# A minibinder against a putative cupin-domain transcriptional regulator

The starting design is a 66-residue helical minibinder against a putative transcriptional regulator with a cupin domain. Its second helix lies against the target's helices, while its third crosses strands rich in aromatic residues. All structures and binding outcomes here are computational predictions, not measurements.

Target sequence: MPKKPAKPLSLGERIRDMREKQNMDVTQLAHRVGFDPEYLEDVESGKVSPPVGLLIQISRALSIDSATLLAEEKKEERLQSYRKRTKAYSYKNLTPNAEDKHLWAYLITLDPKKEHEMVSYQHEGEEFVYVLDGRIELQVADETHVLKTGASLHFNSGLKHFLKNLSNKHSKLIVVVYTP

Starting design: GVEEVENGEFTYDDYLAHLVERERIFRRLNDPDAGLSPAERRYLSKRKLRLSYTIVEYEIKYIRPQ

Modelled complex:
């Protein structure tokens, strides 16, 4: 007789369950979403809390509605994590009221040498980053780029990318986002 | 949809709802059997763009401090 669960399935357990119902192993899912199988195992076991972008990719790979994964319980924990993040930098939208445009620009000021968890942006389109002052690390897919004052990088924003301030002072940069 | 964002603070729940709707539109636009007219495709593409604007701005706001 199946044992009645004492609590609802976790997000990771739900992902595993849905994957297994389709006779898909974790290596197959990892390949489809562009992550290491070990990382996906950590997500399924609850060891790692996945970013929402990964949840969208998983829903696509499993052919399920993304709301199924995004309606999960841990919203409060994610909100608290996001609030902590906003104290690390400031931003200014340089293209306000551009809802009907394809190009958006932001001025970003990163606090000095605070330990930043890298923030993953993964969007259909392109990004251009120009360093007004300071020194940053920008990882795009498997490549790490160190950009100092006056340096720039143009890249496919559909690739995973991460940003970190490497300076012991504020770093200022312009980020331009093109969305087709 | 997107118009409702302007009635107050854009919340994490609003962000998740925009992600869900944008993904549904993405799948319709990329579904060869959807039977979309050119006008429907134009409408959905514009709606996807407006949703993306709100999504990208929300994501730009957040870098995790330690």
């Amino acid at each position: 007789m199946p044992k009645k669960p004492a609590k609802p399935l976790s997000l990771g357990e739900r992902i595993r369950d849905m994957r297994e119902k389709q006779n898909m192993d974790v290596t197959q899912l990892a390949h489809r979403v562009g992550f290491d199988p070990e990382y996906l195992e950590d997500v399924e076991s609850g060891k790692v809390s996945p970013p929402v972008g990964l949840l969208i990719q998983i829903s696509r790979a499993l052919s399920i509605d993304s709301a199924t994964l995004l309606a999960e319980e841990k919203k409060e924990e994610r909100l608290q994590s996001y609030r902590k993040r906003t104290k690390a930098y400031s931003y200014k939208n340089l293209t306000p009221n551009a809802e009907d445009k394809h190009l958006w620009a932001y001025l970003i000021t990163l606090d000095p040498k605070k330990e930043h968890e890298m923030v993953s942006y993964q969007h259909e389109g392109e990004e251009f980053v120009y360093v007004l002052d300071g020194r940053i690390e920008l990882q795009v897919a498997d490549e790490t780029h160190v950009l100092k004052t006056g340096a720039s990088l143009h890249f496919n924003s559909g690739l995973k990318h991460f940003l970190k301030n490497l300076s012991n002072k504020h770093s200022k940069l312009i980020v331009v986002v093109y969305t087709p | 949809g997107v118009e409702e964002v302007e009635n107050g603070e854009f919340t994490y729940d609003d962000y998740l709802a925009h992600l869900v709707e944008r993904e549904r539109i993405f799948r319709r636009l990329n579904d060869p059997d959807a039977g979309l007219s050119p006008a429907e495709r134009r409408y959905l593409s514009k709606r996807k763009l407006r949703l993306s604007y709100t999504i990208v701005e929300y994501e730009i706001k957040y870098i995790r401090p330690q």

In binder helix 2, E23 and R24 form salt bridges with target R60 and D65. In helix 3, L49, S52, Y53 and V56 gather around target W104.

## Trial 1: Y to F at position 15, S to N at position 52

Taken together, these replacements appear to disfavor predicted binding. Without its hydroxyl, binder F15 only grazes target V52. The larger N52 keeps target W104 and reaches T179, but binder L49 loses W104 and binder L19 loses V52. Looser packing on both helices may explain the decline.

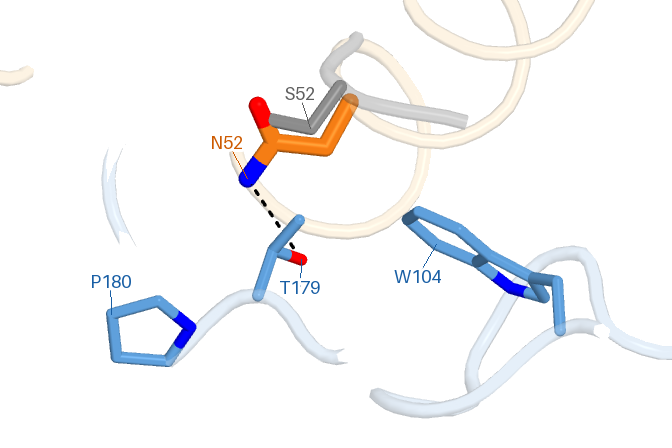
S to N at position 52 near target W104, T179 and P180, with the old side chain gray, the new orange and target residues blue. Dashes in these pictures mark polar contacts in a single prediction; the text counts only contacts that most of the models share.

## Trial 2: R to H at position 22, Q to E at position 66

For the binder carrying this pair, predicted association is strongly disfavored relative to the incumbent. Binder R22 originally just brushes target H123, and binder Q66 brushes H116 and E117. The variant cannot be placed reliably. Repulsion between binder E66 and target E117 is conceivable, but such marginal contacts explain little.

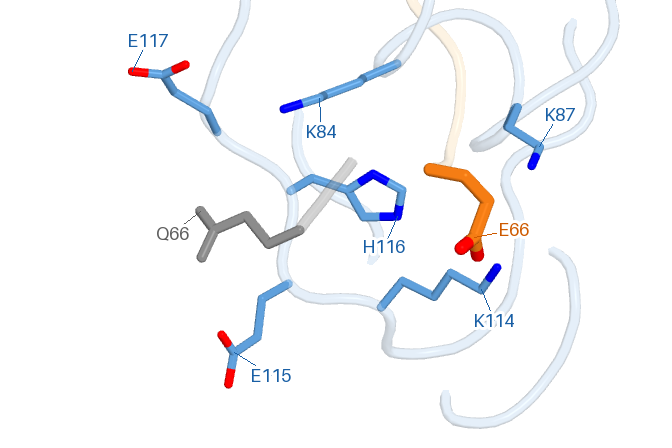
Q to E at position 66, overlaid on the earlier pose near target E115, H116 and E117.

## Trial 3: L to M at positions 16 and 19, K to W at position 48

This variant is predicted to bind far worse and has no dependable pose. In the incumbent, L16 and L19 rest against target K75 and V52, and K48 pairs with target E124. Tryptophan cannot keep that salt bridge, though its effect is inseparable from that of the methionines.

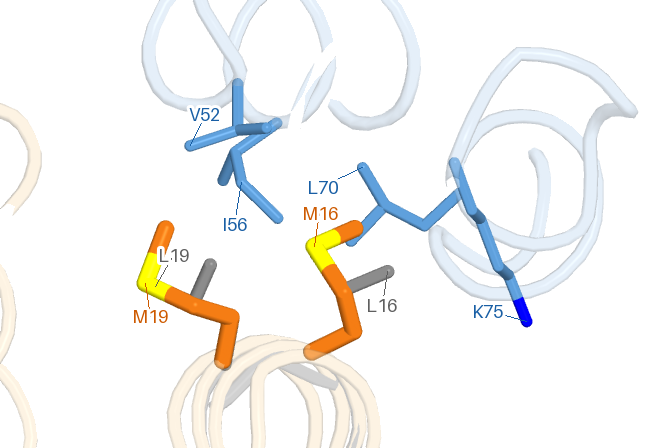
L to M at positions 16 and 19, overlaid on the earlier pose near target V52, I56, L70 and K75.

## Trial 4: Y to R at position 53, R to Y at position 64, P to A at position 65

Under these replacements, modelled binding is worse. Binder R53 keeps target W104 and hydrogen-bonds to the P96 and A98 backbone, but loses tyrosine's bond to N93 and its packing against A98 and E99. Binder positions 64 and 65 both leave target R85, with A65 meeting Y89 instead. The new contacts apparently fail to compensate.

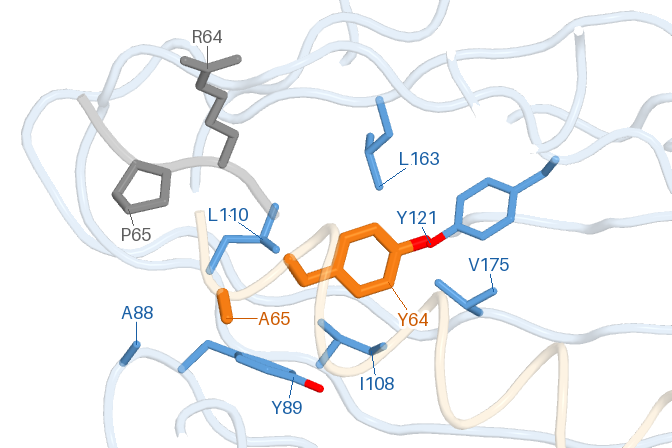
R to Y at position 64 and P to A at position 65, near target Y89, I108 and V175.

## Trial 5: L to M at position 19, Y to L at position 53, Y to T at position 62, I to Q at position 63

As a group, these replacements appear to disfavor predicted binding strongly, and no credible complex emerges. They remove the aromatic rings that binder Y53 sets against target W104 and binder Y62 against target Y82, a plausible but unisolated cause.

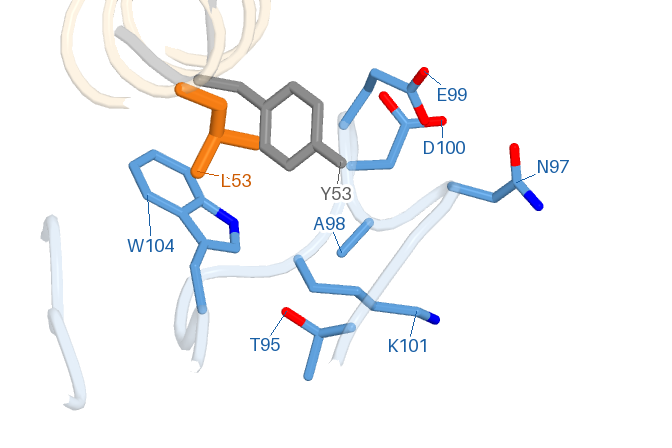
Y to L at position 53, overlaid on the earlier pose near target A98, E99 and W104.

## Trial 6: Y to R at position 53, E to V at position 59, Y to F at position 62

For this binder, computed association is disfavored relative to the incumbent. Binder R53 again lacks the bond to target N93. Nonpolar V59 touches target S120, giving up glutamate's contacts with Y121 and H123, while binder F62 retains target Y82. The lost hydrogen bonds may be responsible.

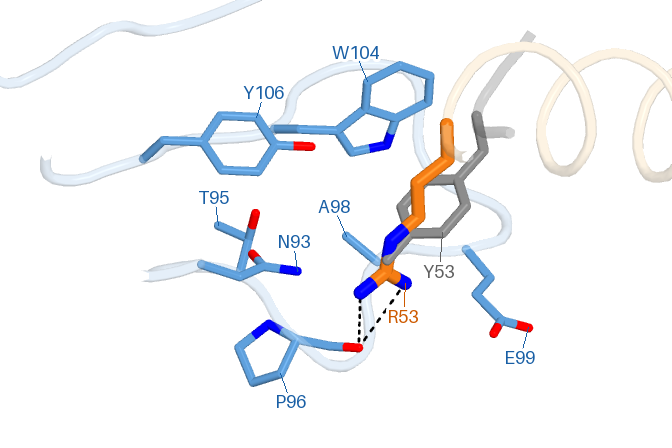
Y to R at position 53, near target N93, P96 and W104.

## Trial 7: Y to F at positions 58 and 62, R to S at position 64

This variant is expected to bind about equally, and the incumbent stays. Both phenylalanines still lie against target Y82, suggesting that the hydroxyls are dispensable. Binder S64 removes a like charge beside target R85 along with most of the packing there, effects that may cancel.

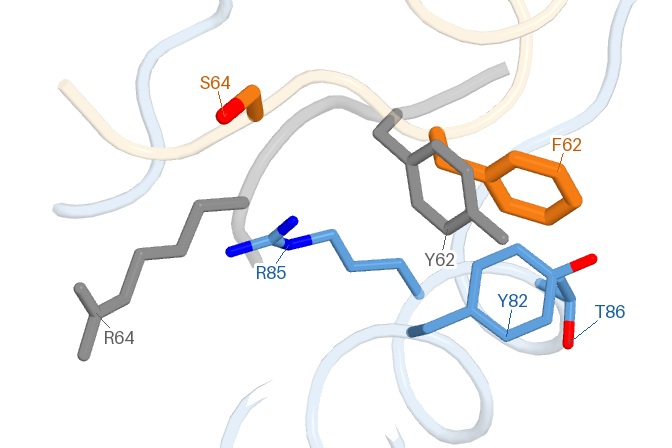
R to S at position 64 and Y to F at position 62, near target Y82, R85 and T86.

## Trial 8: L to F at position 19, I to M at position 63

Under this pair, predicted binding is essentially unaffected, so the starting design remains the incumbent. The broader F19 covers target G53 and I56 as well as V52. In a possible offset, binder M63 gives up close packing with target Y89 and V119, and binder E59 loses its bond to target H123.

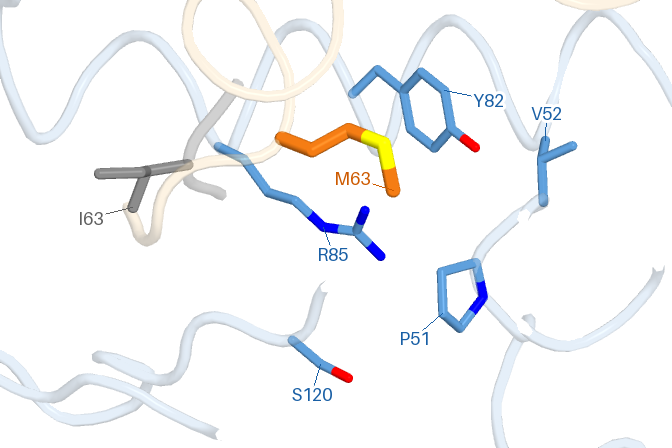
I to M at position 63, near target Y82, R85 and S120.

## Trial 9: F to R at position 26, P to A at position 65

Together, these replacements appear to favor predicted binding, and both enter the incumbent. Binder R26 lies against target R60 as phenylalanine does, despite their shared charge. Binder A65 leaves target R85 without finding a stable partner, while binder E57 gains packing with target Y106. Removing proline may relax the tail, but the contacts do not clearly explain the gain.

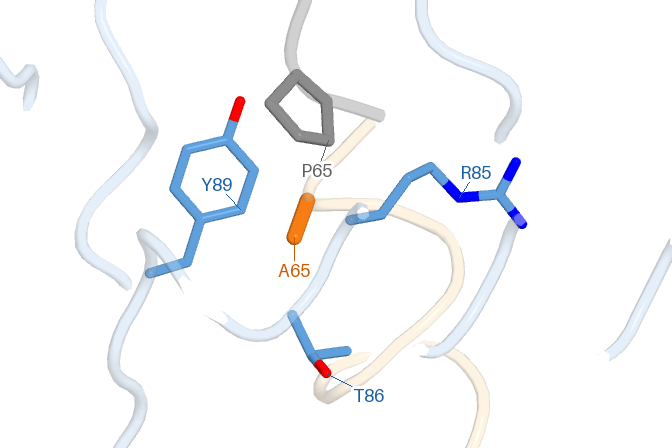
P to A at position 65, with target R85, T86 and Y89.

## Trial 10: L to A at position 16, R to L at position 22, R to P at position 27, L to M at position 49

For the binder carrying this set, modelled association is heavily disfavored relative to the new incumbent, and its placement is uncertain. Proline cannot reproduce the bond from binder R27 to the target I64 backbone and may distort helix 2. Alanine probably also forfeits the packing of binder L16 against target V52 and K74.

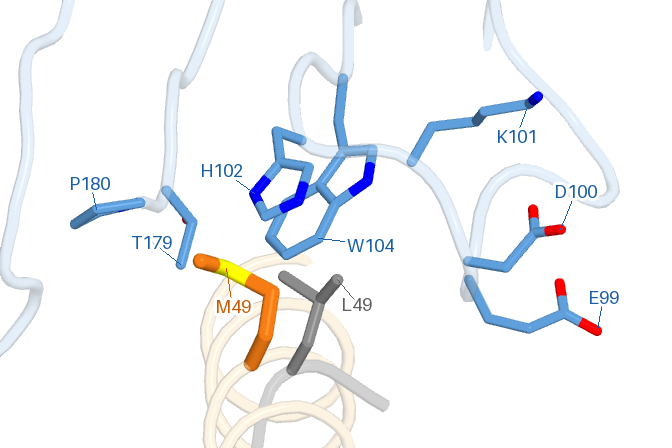
L to M at position 49, overlaid on the earlier pose near target H102, W104 and T179.

## Trial 11: Y to E at position 12, I to M at position 60, I to L at position 63

This variant is predicted to bind worse. Binder E12 loses tyrosine's packing against target R78. Binder M60 trades target I108 for V175, and binder L63 meets target Y82. Binder V56 and E57 lose packing with target V177 and Y106, respectively, so the cost may be spread across both helices.

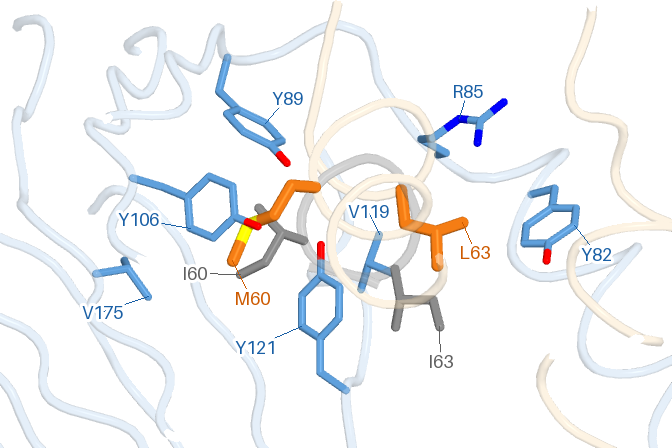
I to M at position 60 and I to L at position 63, near target Y82, Y106 and V175.

## Trial 12: S to I at position 52, Y to W at position 53, Q to R at position 66

Under these replacements, computed binding is far worse, with no trustworthy pose. Binder S52 and Y53 both sit against target W104, where larger side chains may not fit. Tryptophan also lacks tyrosine's hydroxyl, the likely partner of target N93.

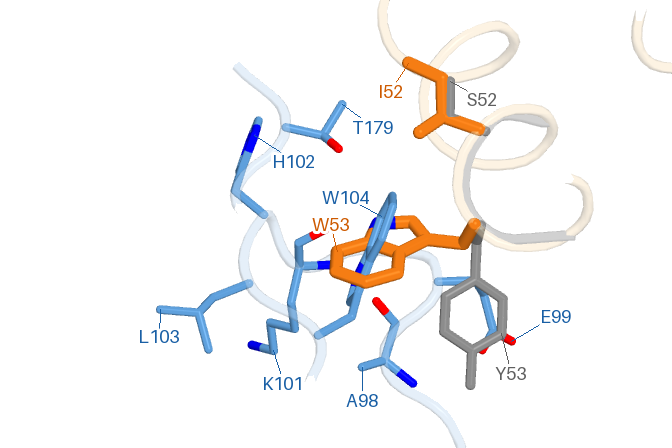
Y to W at position 53 and S to I at position 52, overlaid on the earlier pose near target E99, W104 and T179.

## Trial 13: E to N at position 23, E to L at position 59, Y to F at position 62

In combination, these replacements appear to disfavor predicted binding sharply, leaving the complex unresolved. They remove the glutamates that pair with target R60 and hydrogen-bond to target H123. Because binder F62 is tolerated in trial 7, those losses are the likelier cause.

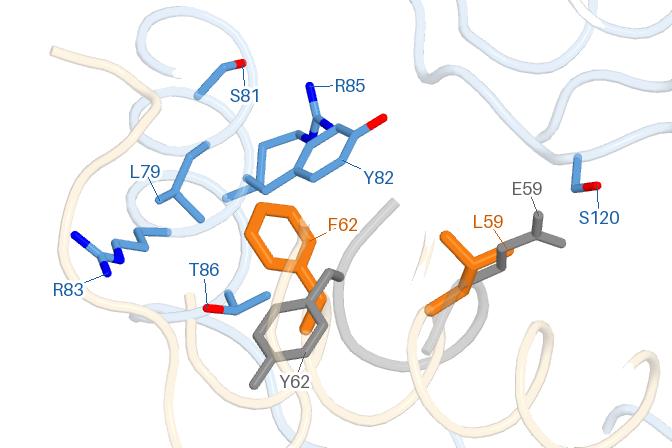
E to L at position 59 and Y to F at position 62, overlaid on the earlier pose near target Y82, R85 and S120.

## Trial 14: V to I at position 20, E to T at position 57, I to M at position 60, I to L at position 63

For this binder, predicted association is favored over the incumbent, and all four replacements carry forward. Binder I20 keeps target A67 and L70, while T57 exchanges hydrogen bonds to target Y91 and N93 for bonding to Y106. Flexible M60 reaches target V175 while retaining I108, and binder L63 and R64 make backbone hydrogen bonds with target Y121. Binder M60 and L63 also occur in the unfavorable trial 11, so any benefit from them seems to depend on context.

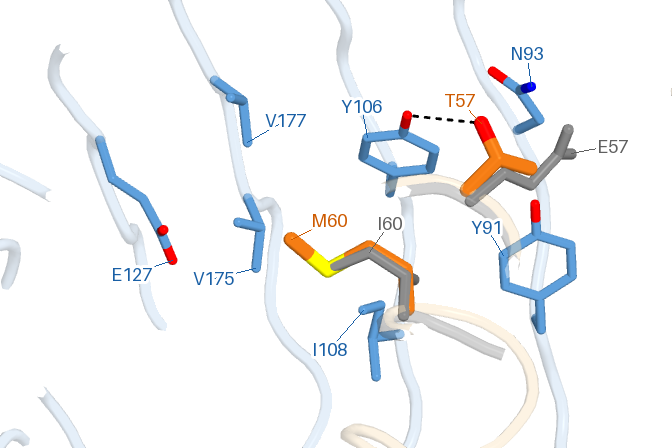
I to M at position 60 and E to T at position 57, near target Y91, Y106, I108 and V175.

## Trial 15: G to S at position 1, L to I at position 16, L to Q at position 19

This variant is expected to bind better and becomes the incumbent. Binder position 16 shifts from target V52 and K74 to nonpolar L70, and Q19 spans target V52 as well as I56. Position 1 still makes no lasting contact. Binder E6 now hydrogen-bonds to target Y91 and N93, the former partners of binder E57, which may contribute.

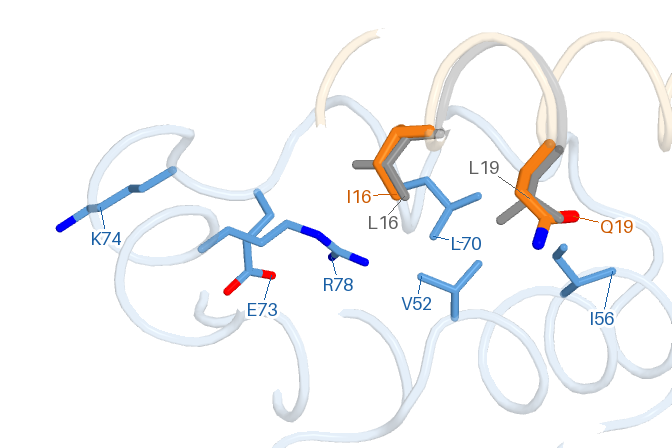
L to Q at position 19 and L to I at position 16, near target V52, I56 and L70.

## The final design

The trial 15 variant is the best overall. It combines the replacements of trials 9, 14 and 15 and is predicted to bind far better than the start, with a confidently modelled interface.

Final design: SVEEVENGEFTYDDYIAHQIERERIRRRLNDPDAGLSPAERRYLSKRKLRLSYTIVTYEMKYLRAQ

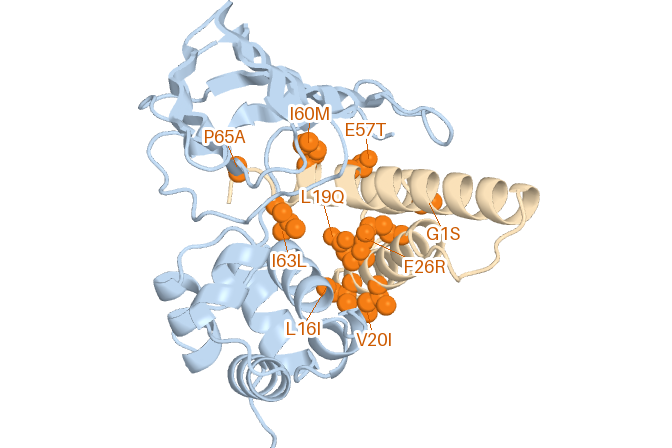
The final complex, with the target pale blue, the binder pale orange and side chains that differ from the start as orange spheres.

## What the target wants from a binder

No replacement is tested alone, so these preferences are inferences. On binder helix 3, the predictions favor L49, a small S52, Y53 and V56 around target W104, with hydrogen-bonding T57 and nonpolar M60 at target Y106. On helix 2, they favor branched nonpolar side chains at positions 16 and 20 against target L70, while position 19 accepts glutamine.

The favored designs also keep binder E23, R24, K48 and R50 opposite target R60, D65, E124 and D100, and supply hydrogen-bond partners for target Y91, N93 and H123. The predictions argue against neutralizing binder E23, K48 or E59, enlarging S52, replacing Y53, making position 12 acidic or putting proline in helix 2.